# Designing an antibody Fv against a Paenibacillaceae group-specific protein

Target sequence: MEDLNNRYNRLVEKEDQLLEELETIETYVDGMLSYTHKEGDRFQMTMIEGILNAVFALESDRRQHLLHVRFEKAMLSCRLQKQV

Starting design, with each chain numbered sequentially: VH: QVQLVQSGAEVKKPGSSVKVSCKASGGTYEVPIIGWVRQAPGQGLEWVGSVRRNNGKTNYARKFQGRVTITADKSSNIAYMELTSLRFEDTAVYYCARIEPPLLLTPGTPISYYMAVWGQGTTVTVSS VL: QSALTQPPSASGSPGQSVTISCTGTYNNIGKRNYVSWYQQHAGKVPKLMIFEDSKRPSGVPDRFSGSKSGNTASLTVSGLQAEDEADYYCSSYIRGPEPWVFGGGTKLTVL

Predicted structure:
Amino acid sequence: MEDLNNRYNRLVEKEDQLLEELETIETYVDGMLSYTHKEGDRFQMTMIEGILNAVFALESDRRQHLLHVRFEKAMLSCRLQKQV
Amino acid sequence: QVQLVQSGAEVKKPGSSVKVSCKASGGTYEVPIIGWVRQAPGQGLEWVGSVRRNNGKTNYARKFQGRVTITADKSSNIAYMELTSLRFEDTAVYYCARIEPPLLLTPGTPISYYMAVWGQGTTVTVSS
Amino acid sequence: QSALTQPPSASGSPGQSVTISCTGTYNNIGKRNYVSWYQQHAGKVPKLMIFEDSKRPSGVPDRFSGSKSGNTASLTVSGLQAEDEADYYCSSYIRGPEPWVFGGGTKLTVL
Repeated sequence: MEDLNNRYNRLVEKEDQLLEELETIETYVDGMLSYTHKEGDRFQMTMIEGILNAVFALESDRRQHLLHVRFEKAMLSCRLQKQV
Repeated sequence: QVQLVQSGAEVKKPGSSVKVSCKASGGTYEVPIIGWVRQAPGQGLEWVGSVRRNNGKTNYARKFQGRVTITADKSSNIAYMELTSLRFEDTAVYYCARIEPPLLLTPGTPISYYMAVWGQGTTVTVSS
Repeated sequence: QSALTQPPSASGSPGQSVTISCTGTYNNIGKRNYVSWYQQHAGKVPKLMIFEDSKRPSGVPDRFSGSKSGNTASLTVSGLQAEDEADYYCSSYIRGPEPWVFGGGTKLTVL
């Protein structure tokens, strides 16, 4: 009972951490795209693309992890409902 | 059914401060972000700020920067909004709301939030 | 100076459809920012009607629908009923220092 509730709450905290990380990534991507729009022709475009691709990989990784966390939350929620 | 219950109405003089509480009850898990929205008489909804409960990070609307402090006590499930140097135009109903995590997580969709559960509101009247 | 522009009022007869617009900029609506809609009856707290542009929370009738095109989001109320008379606010979530913007509100009257 308490063990399941504690596990669920830890998953909620991990979910929030991943969401905050994703917001950070999205904010920086918006900034990079805005800067590229304004000044990008002053720089090596293949390197700009490389940087953006690396950042998108970070985002993809966090979204995958977030999916797993939400799946575990759903499974624990089902078990918690049955312990009423 | 999570509920948000706010502290009672306040009457304050200009230049003073008010601290409104917002207690979450009725659920096994608390939403990680509590936000504050106000509504002056006859006016629309206005963002004041928010706090992320897990790490205490805050976000304040520019017009309130320097006058507002939003905090959360994770152990008690209570969030607070304190507004200082009160002015007549601060007269409003102050709502807290649970800022819900996004439903959709497919790749390429932006992270976004919404306010599903609102407190009953706290009327703050600033008068001399 | 509301960042999101709504008509101040709208009206329709029972059974008709009414659409309320919410117009912003590329940065607060058009850049894939999700829009929410809130209903507020006089003297009551706001209630979420639409989130993520077009999704309805449990308990909201399907005659309420949301859409977005370009820099404009829309709330459509079909099959108008007397209880739909209320103020309606749009809201957008924006990553950055001021992450929430609200429209000025639309007073919906059922004739």

Nothing here is measured; every structure and outcome is a prediction.

## Heavy Tyr29 to Trp and Leu105 to Phe

Q: Are heavy Tyr29 to Trp and Leu105 to Phe predicted to be favourable or unfavourable for binding?

A: Very unfavourable. In the starting design, Tyr29 in CDR-H1 rests against target Tyr8 and Val12, and Leu105 in CDR-H3 against target Leu66 and Arg70. The mutant cannot be placed reliably, perhaps because one or both larger side chains crowd the interface.

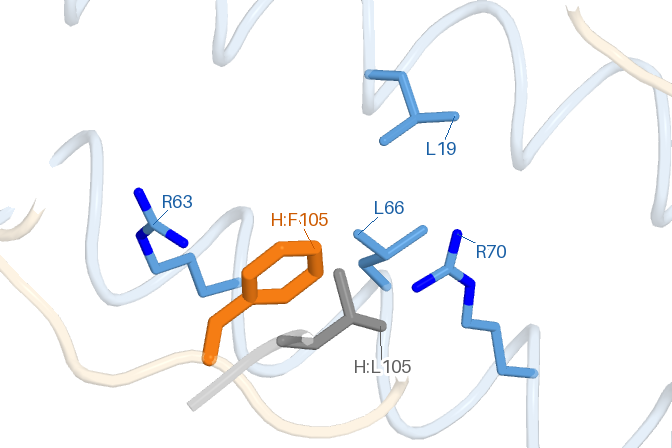
Heavy Leu105 to Phe near target Arg63, Leu66 and Arg70, with the old side chain gray, the new one orange and target residues blue. Each close-up shows one of several predicted models, with close polar atoms joined by dashes; a bond that most other predictions lack is treated as absent in the text.

## Heavy Glu30 to Asn and Asn54 to Tyr

Q: Do heavy Glu30 to Asn and Asn54 to Tyr make the predicted association less stable?

A: No, more stable, and both are kept. Glu30 only grazes target Val12, whereas Asn30 meets target Asn9 with a backbone hydrogen bond. In CDR-H2, Asn54 contacts target Glu13 and Asp16; the tyrosine also covers Gln17 and hydrogen-bonds to Glu20. Broader packing and one less negative charge near an acidic surface may both help.

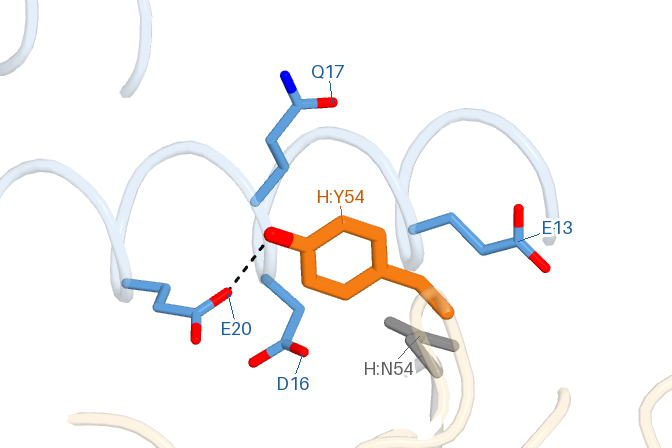
Heavy Asn54 to Tyr with target Glu13, Asp16, Gln17 and Glu20.

## Heavy Ile111 to Asp and Tyr113 to Glu

Q: With heavy Ile111 to Asp and Tyr113 to Glu, is the predicted binder stronger or weaker than the best design so far?

A: Far weaker. Ile111 in CDR-H3 lies against target Leu19, Leu22, Glu23 and Glu26, while Tyr113 brushes Leu19, Glu20 and Glu23. No dependable complex emerges, plausibly because these glutamates repel the new acids and hydrophobic packing is lost.

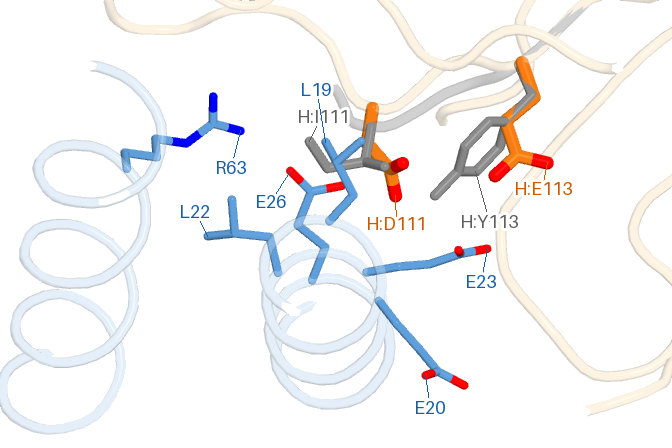
Heavy Ile111 to Asp and Tyr113 to Glu, overlaid on the earlier pose, near target Leu19, Glu23 and Glu26.

## Heavy Leu103 to Ser and Leu105 to Ile

Q: Are heavy Leu103 to Ser and Leu105 to Ile deleterious to predicted binding?

A: No, they are advantageous and carried forward. Leu103 hardly reaches target Arg70, but Ser103 forms a backbone hydrogen bond with it. Ile105 keeps the leucine's contact with target Leu66, adding packing on Arg70 and a backbone bond to Arg63. The starting design had similar contacts, so the pair may simply seat the loop better.

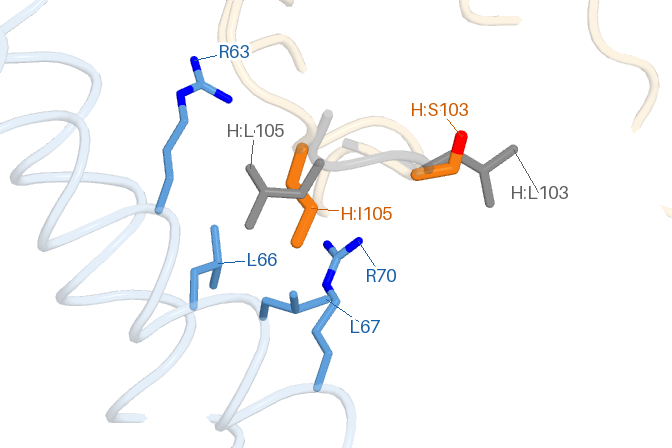
Heavy Leu103 to Ser and Leu105 to Ile with target Arg63, Leu66 and Arg70.

## Heavy Pro101 to Asp and Pro102 to Leu

Q: What consequence do heavy Pro101 to Asp and Pro102 to Leu have for predicted binding?

A: It becomes much weaker, and the mutant's position is uncertain. Pro101 makes little contact, but Pro102 sits on target Leu19 and takes a backbone hydrogen bond from Arg70. Prolines restrict backbone motion, so losing both may loosen CDR-H3.

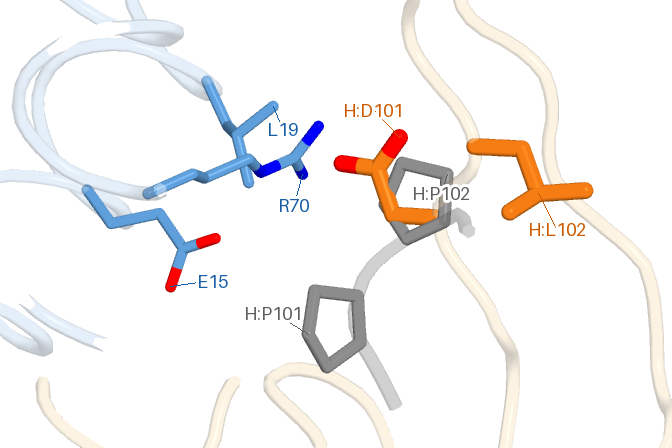
Heavy Pro101 to Asp and Pro102 to Leu near target Glu15, Leu19 and Arg70.

## Heavy Pro110 to His and Tyr113 to Asp

Q: Should heavy Pro110 to His and Tyr113 to Asp prove favourable or unfavourable for predicted binding?

A: Strongly unfavourable. Either residue at 110 merely skims target Glu26. Tyr113 now touches target Leu19 and hydrogen-bonds to Glu23, whereas Asp113 holds no lasting contact, and heavy Ile111 also leaves that leucine. Charge repulsion is a likely contributor.

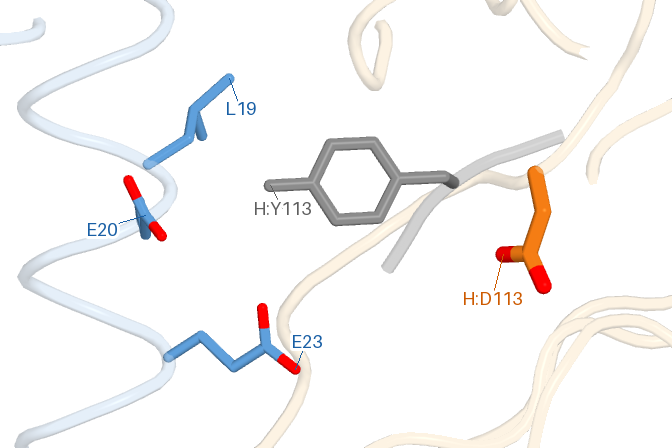
Heavy Tyr113 to Asp near target Leu19, Glu20 and Glu23.

## Heavy Asn30 to Gly and Arg52 to Asp

Q: Do heavy Asn30 to Gly and Arg52 to Asp destabilize the modelled association?

A: Yes, greatly, leaving no trustworthy pose. Arg52 in CDR-H2 forms salt bridges with target Asp16, Glu20 and Glu23, which should repel an aspartate. Glycine also removes the side chain beside target Asn9.

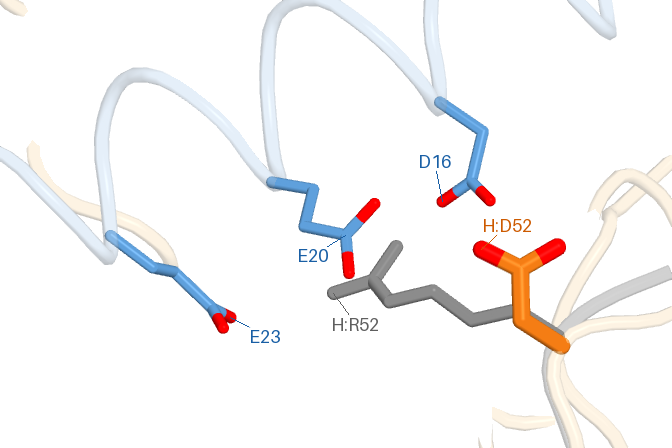
Heavy Arg52 to Asp, overlaid on the earlier pose, near target Asp16, Glu20 and Glu23.

## Heavy Arg52 to Ala and light Tyr93 to Phe

Q: Is the mutant with heavy Arg52 to Ala and light Tyr93 to Phe a stronger or weaker predicted binder?

A: A much weaker one, again without a reliable placement. Alanine cannot make the arginine's salt bridges, and phenylalanine lacks the hydroxyl that Tyr93 in CDR-L3 offers target Glu23. Removing partners for the target's acids appears costly even without adding repulsion.

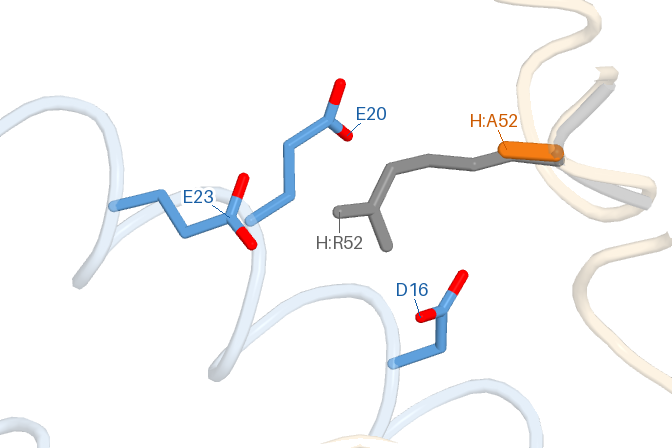
Heavy Arg52 to Ala, overlaid on the earlier pose, near target Asp16, Glu20 and Glu23.

## Heavy Pro101 to Ile and Tyr113 to Lys

Q: Are heavy Pro101 to Ile and Tyr113 to Lys expected to be deleterious to binding?

A: Yes, severely. Ile101 gains contacts with target Leu19 and Arg70, and Lys113 turns the tyrosine's hydrogen bond to target Glu23 into a salt bridge. However, heavy Pro102 leaves target Leu19, and heavy Ser103 and Ile105 lose their backbone bonds. A rearranged loop may outweigh the local gains.

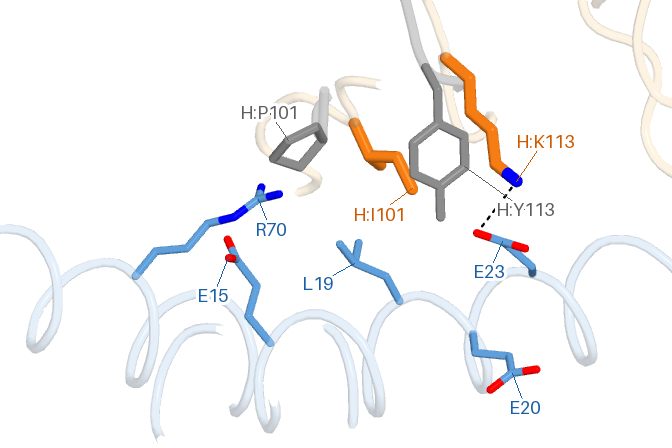
Heavy Pro101 to Ile and Tyr113 to Lys near target Leu19, Glu23 and Arg70.

## Heavy Pro32 to Asp and Pro110 to Arg

Q: What do heavy Pro32 to Asp and Pro110 to Arg do to predicted binding?

A: It becomes far weaker, with no convincing pose. Pro32 in CDR-H1 nestles against target Val12 and Asp16, an unpromising place for an acid. Pro110 has little contact, though it may help shape its loop.

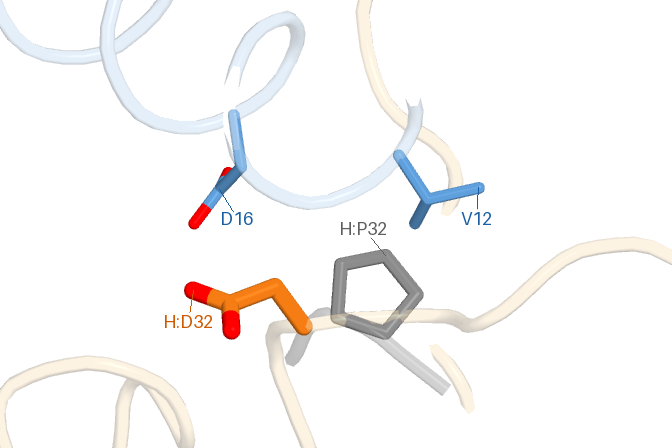
Heavy Pro32 to Asp, overlaid on the earlier pose, near target Val12 and Asp16.

## Heavy Tyr113 to Arg and light Trp100 to Phe

Q: Are heavy Tyr113 to Arg and light Trp100 to Phe favourable or unfavourable for predicted binding?

A: Favourable, and this becomes the best design so far. Arg113 trades the tyrosine's packing and hydrogen bond for salt bridges to target Asp16 and Glu23; the lysine tried earlier paired only with Glu23. Neither residue at light 100 in CDR-L3 holds a target contact, though an indirect contribution remains possible.

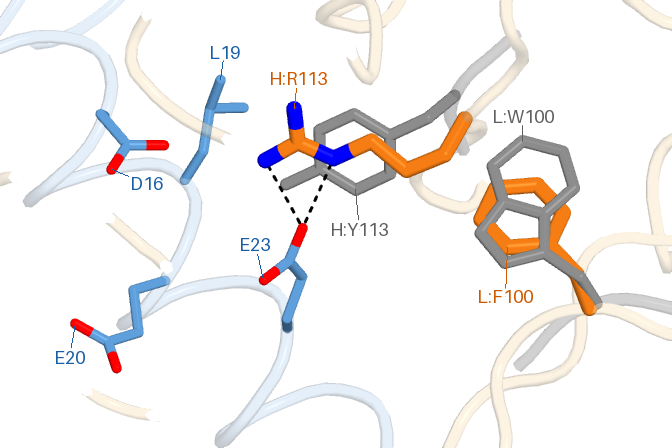
Heavy Tyr113 to Arg and light Trp100 to Phe, shown with target Asp16, Leu19 and Glu23.

## Heavy Tyr29 to Phe and Arg113 to Tyr

Q: Do heavy Tyr29 to Phe and Arg113 to Tyr make the computed association less stable?

A: Yes, much less. Phe29 fails to keep the tyrosine's hold on target Tyr8 and Val12. The restored Tyr113 hydrogen-bonds to target Glu23 but gives up both salt bridges. Either loss could matter.

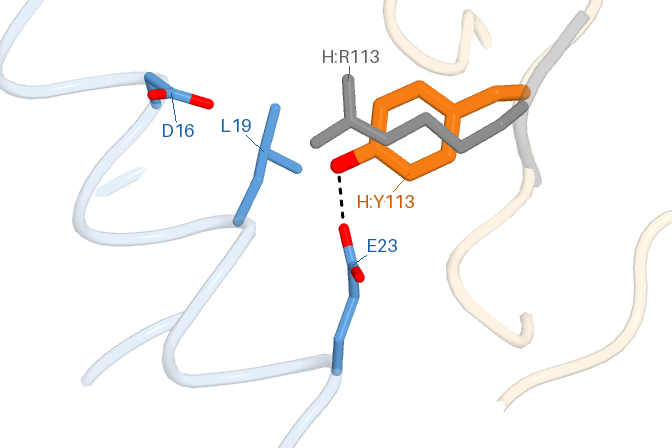
Heavy Arg113 to Tyr near target Asp16, Leu19 and Glu23.

## Heavy Arg52 to Tyr and Tyr54 to Lys

Q: Do heavy Arg52 to Tyr and Tyr54 to Lys give a stronger or weaker predicted binder?

A: A far weaker one. Tyr52 only leans on target Glu20. Lys54 takes over salt bridges to target Asp16 and Glu20 and hydrogen-bonds to Gln17, but the ring's broad packing disappears. Moving the positive charge along the loop apparently does not compensate.

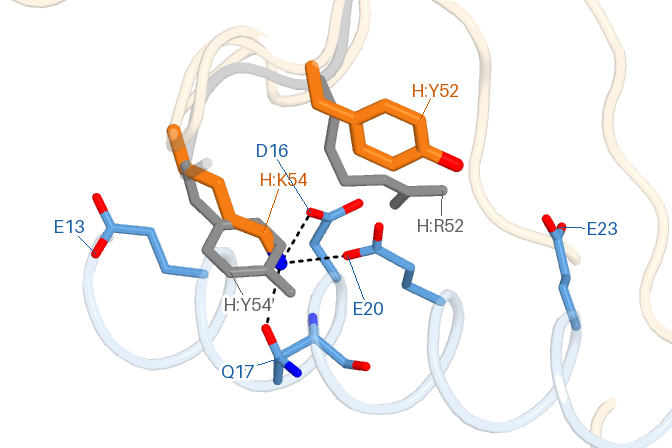
Heavy Arg52 to Tyr and Tyr54 to Lys near target Asp16, Gln17, Glu20 and Glu23.

## Heavy Tyr29 to Leu and Ile105 to Met

Q: Are heavy Tyr29 to Leu and Ile105 to Met deleterious to modelled binding?

A: Yes. Leu29 abandons target Tyr8 and Val12 and only grazes Asn9. Met105 keeps none of the isoleucine's contacts with target Arg63, Leu66, Leu67 and Arg70, although heavy Leu104 picks up that last one. Hydrophobicity alone seems insufficient at these positions.

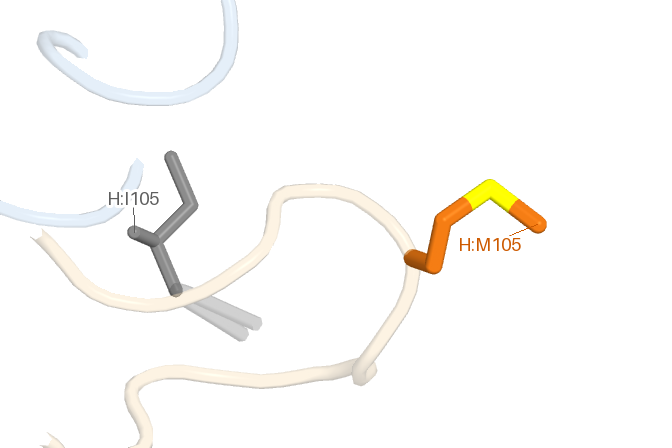
Heavy Ile105 to Met, with the old binder overlaid on the new pose and no target residue near enough to draw.

## Heavy Ile111 to Val and Arg113 to His

Q: What consequence do heavy Ile111 to Val and Arg113 to His have for predicted binding?

A: Essentially none, and neither is kept. Val111 preserves contacts with target Leu22, Glu23 and Glu26 and adds Leu19. His113 loses both salt bridges, while heavy Arg53 gains one with target Glu13. Gains may offset losses, so the Arg113 bridges appear dispensable here.

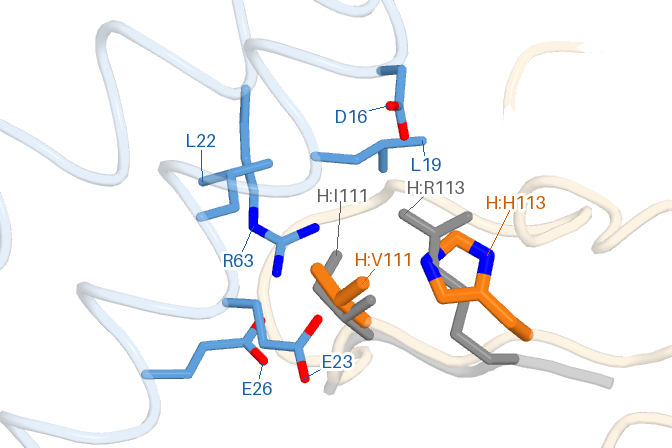
Heavy Ile111 to Val and Arg113 to His near target Asp16, Leu19, Leu22, Glu23 and Glu26.

## Heavy Lys57 to Gln and light Arg95 to Ala

Q: Are heavy Lys57 to Gln and light Arg95 to Ala predicted to be favourable or unfavourable for binding?

A: Unfavourable. In CDR-H2, Gln57 hydrogen-bonds to target Glu20, which the lysine hardly touches. In CDR-L3, however, Ala95 loses the arginine's packing on target Glu26 and Asp30 and its salt bridge to the latter, probably the greater effect.

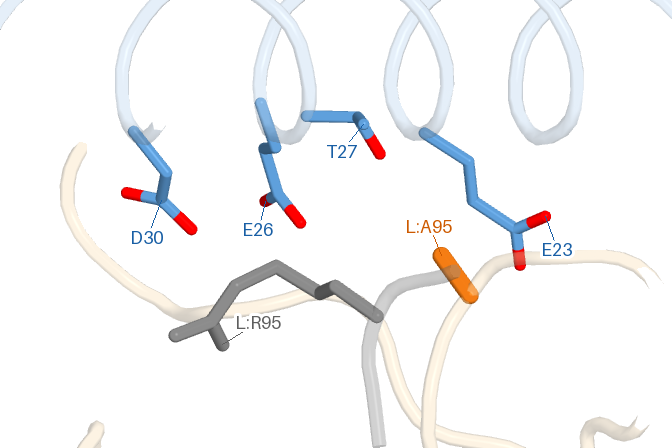
Light Arg95 to Ala near target Glu23, Glu26, Thr27 and Asp30.

## What this target wants from a binder

The best design carries heavy Asn30, Tyr54, Ser103, Ile105 and Arg113, plus light Phe100. It is predicted to bind far better than the starting design, with moderate confidence in the interface.

Final design: VH: QVQLVQSGAEVKKPGSSVKVSCKASGGTYNVPIIGWVRQAPGQGLEWVGSVRRYNGKTNYARKFQGRVTITADKSSNIAYMELTSLRFEDTAVYYCARIEPPSLITPGTPISRYMAVWGQGTTVTVSS VL: QSALTQPPSASGSPGQSVTISCTGTYNNIGKRNYVSWYQQHAGKVPKLMIFEDSKRPSGVPDRFSGSKSGNTASLTVSGLQAEDEADYYCSSYIRGPEPFVFGGGTKLTVL

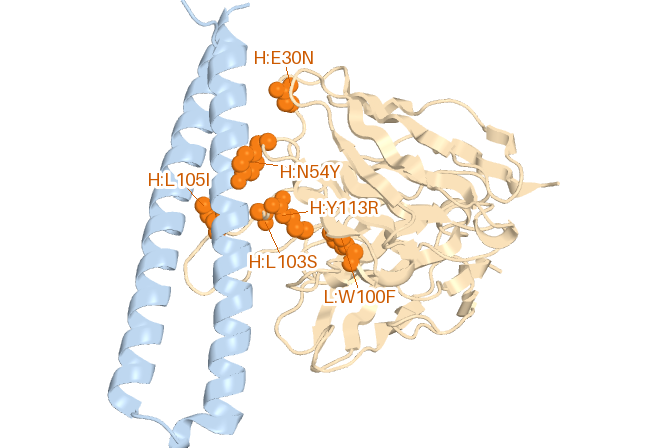
The final complex, with the target pale blue, the binder pale orange and side chains differing from the start as orange spheres.

The replacements all come in pairs, so individual roles are inferred. Along the target's acidic helix face, from Glu13 to Asp30, the predictions favor arginine at heavy 52 and light 95 and a broad tyrosine at heavy 54. Arginine also suits heavy 113, although histidine is tolerated alongside Val111.

For packing, they favor tyrosine at heavy 29 against target Tyr8 and Val12, isoleucine at heavy 105 against target Leu66 and Leu67, and isoleucine or valine at heavy 111 against target Leu22. Small polar residues suit heavy 30 and 103, and the CDR-H3 backbone should stay within hydrogen-bonding reach of target Arg63 and Arg70.

The predictions argue against acids at heavy 32, 52, 111 and 113, against replacing heavy Tyr29 or Arg52, and against disturbing the prolines at heavy 32, 101, 102 and 110.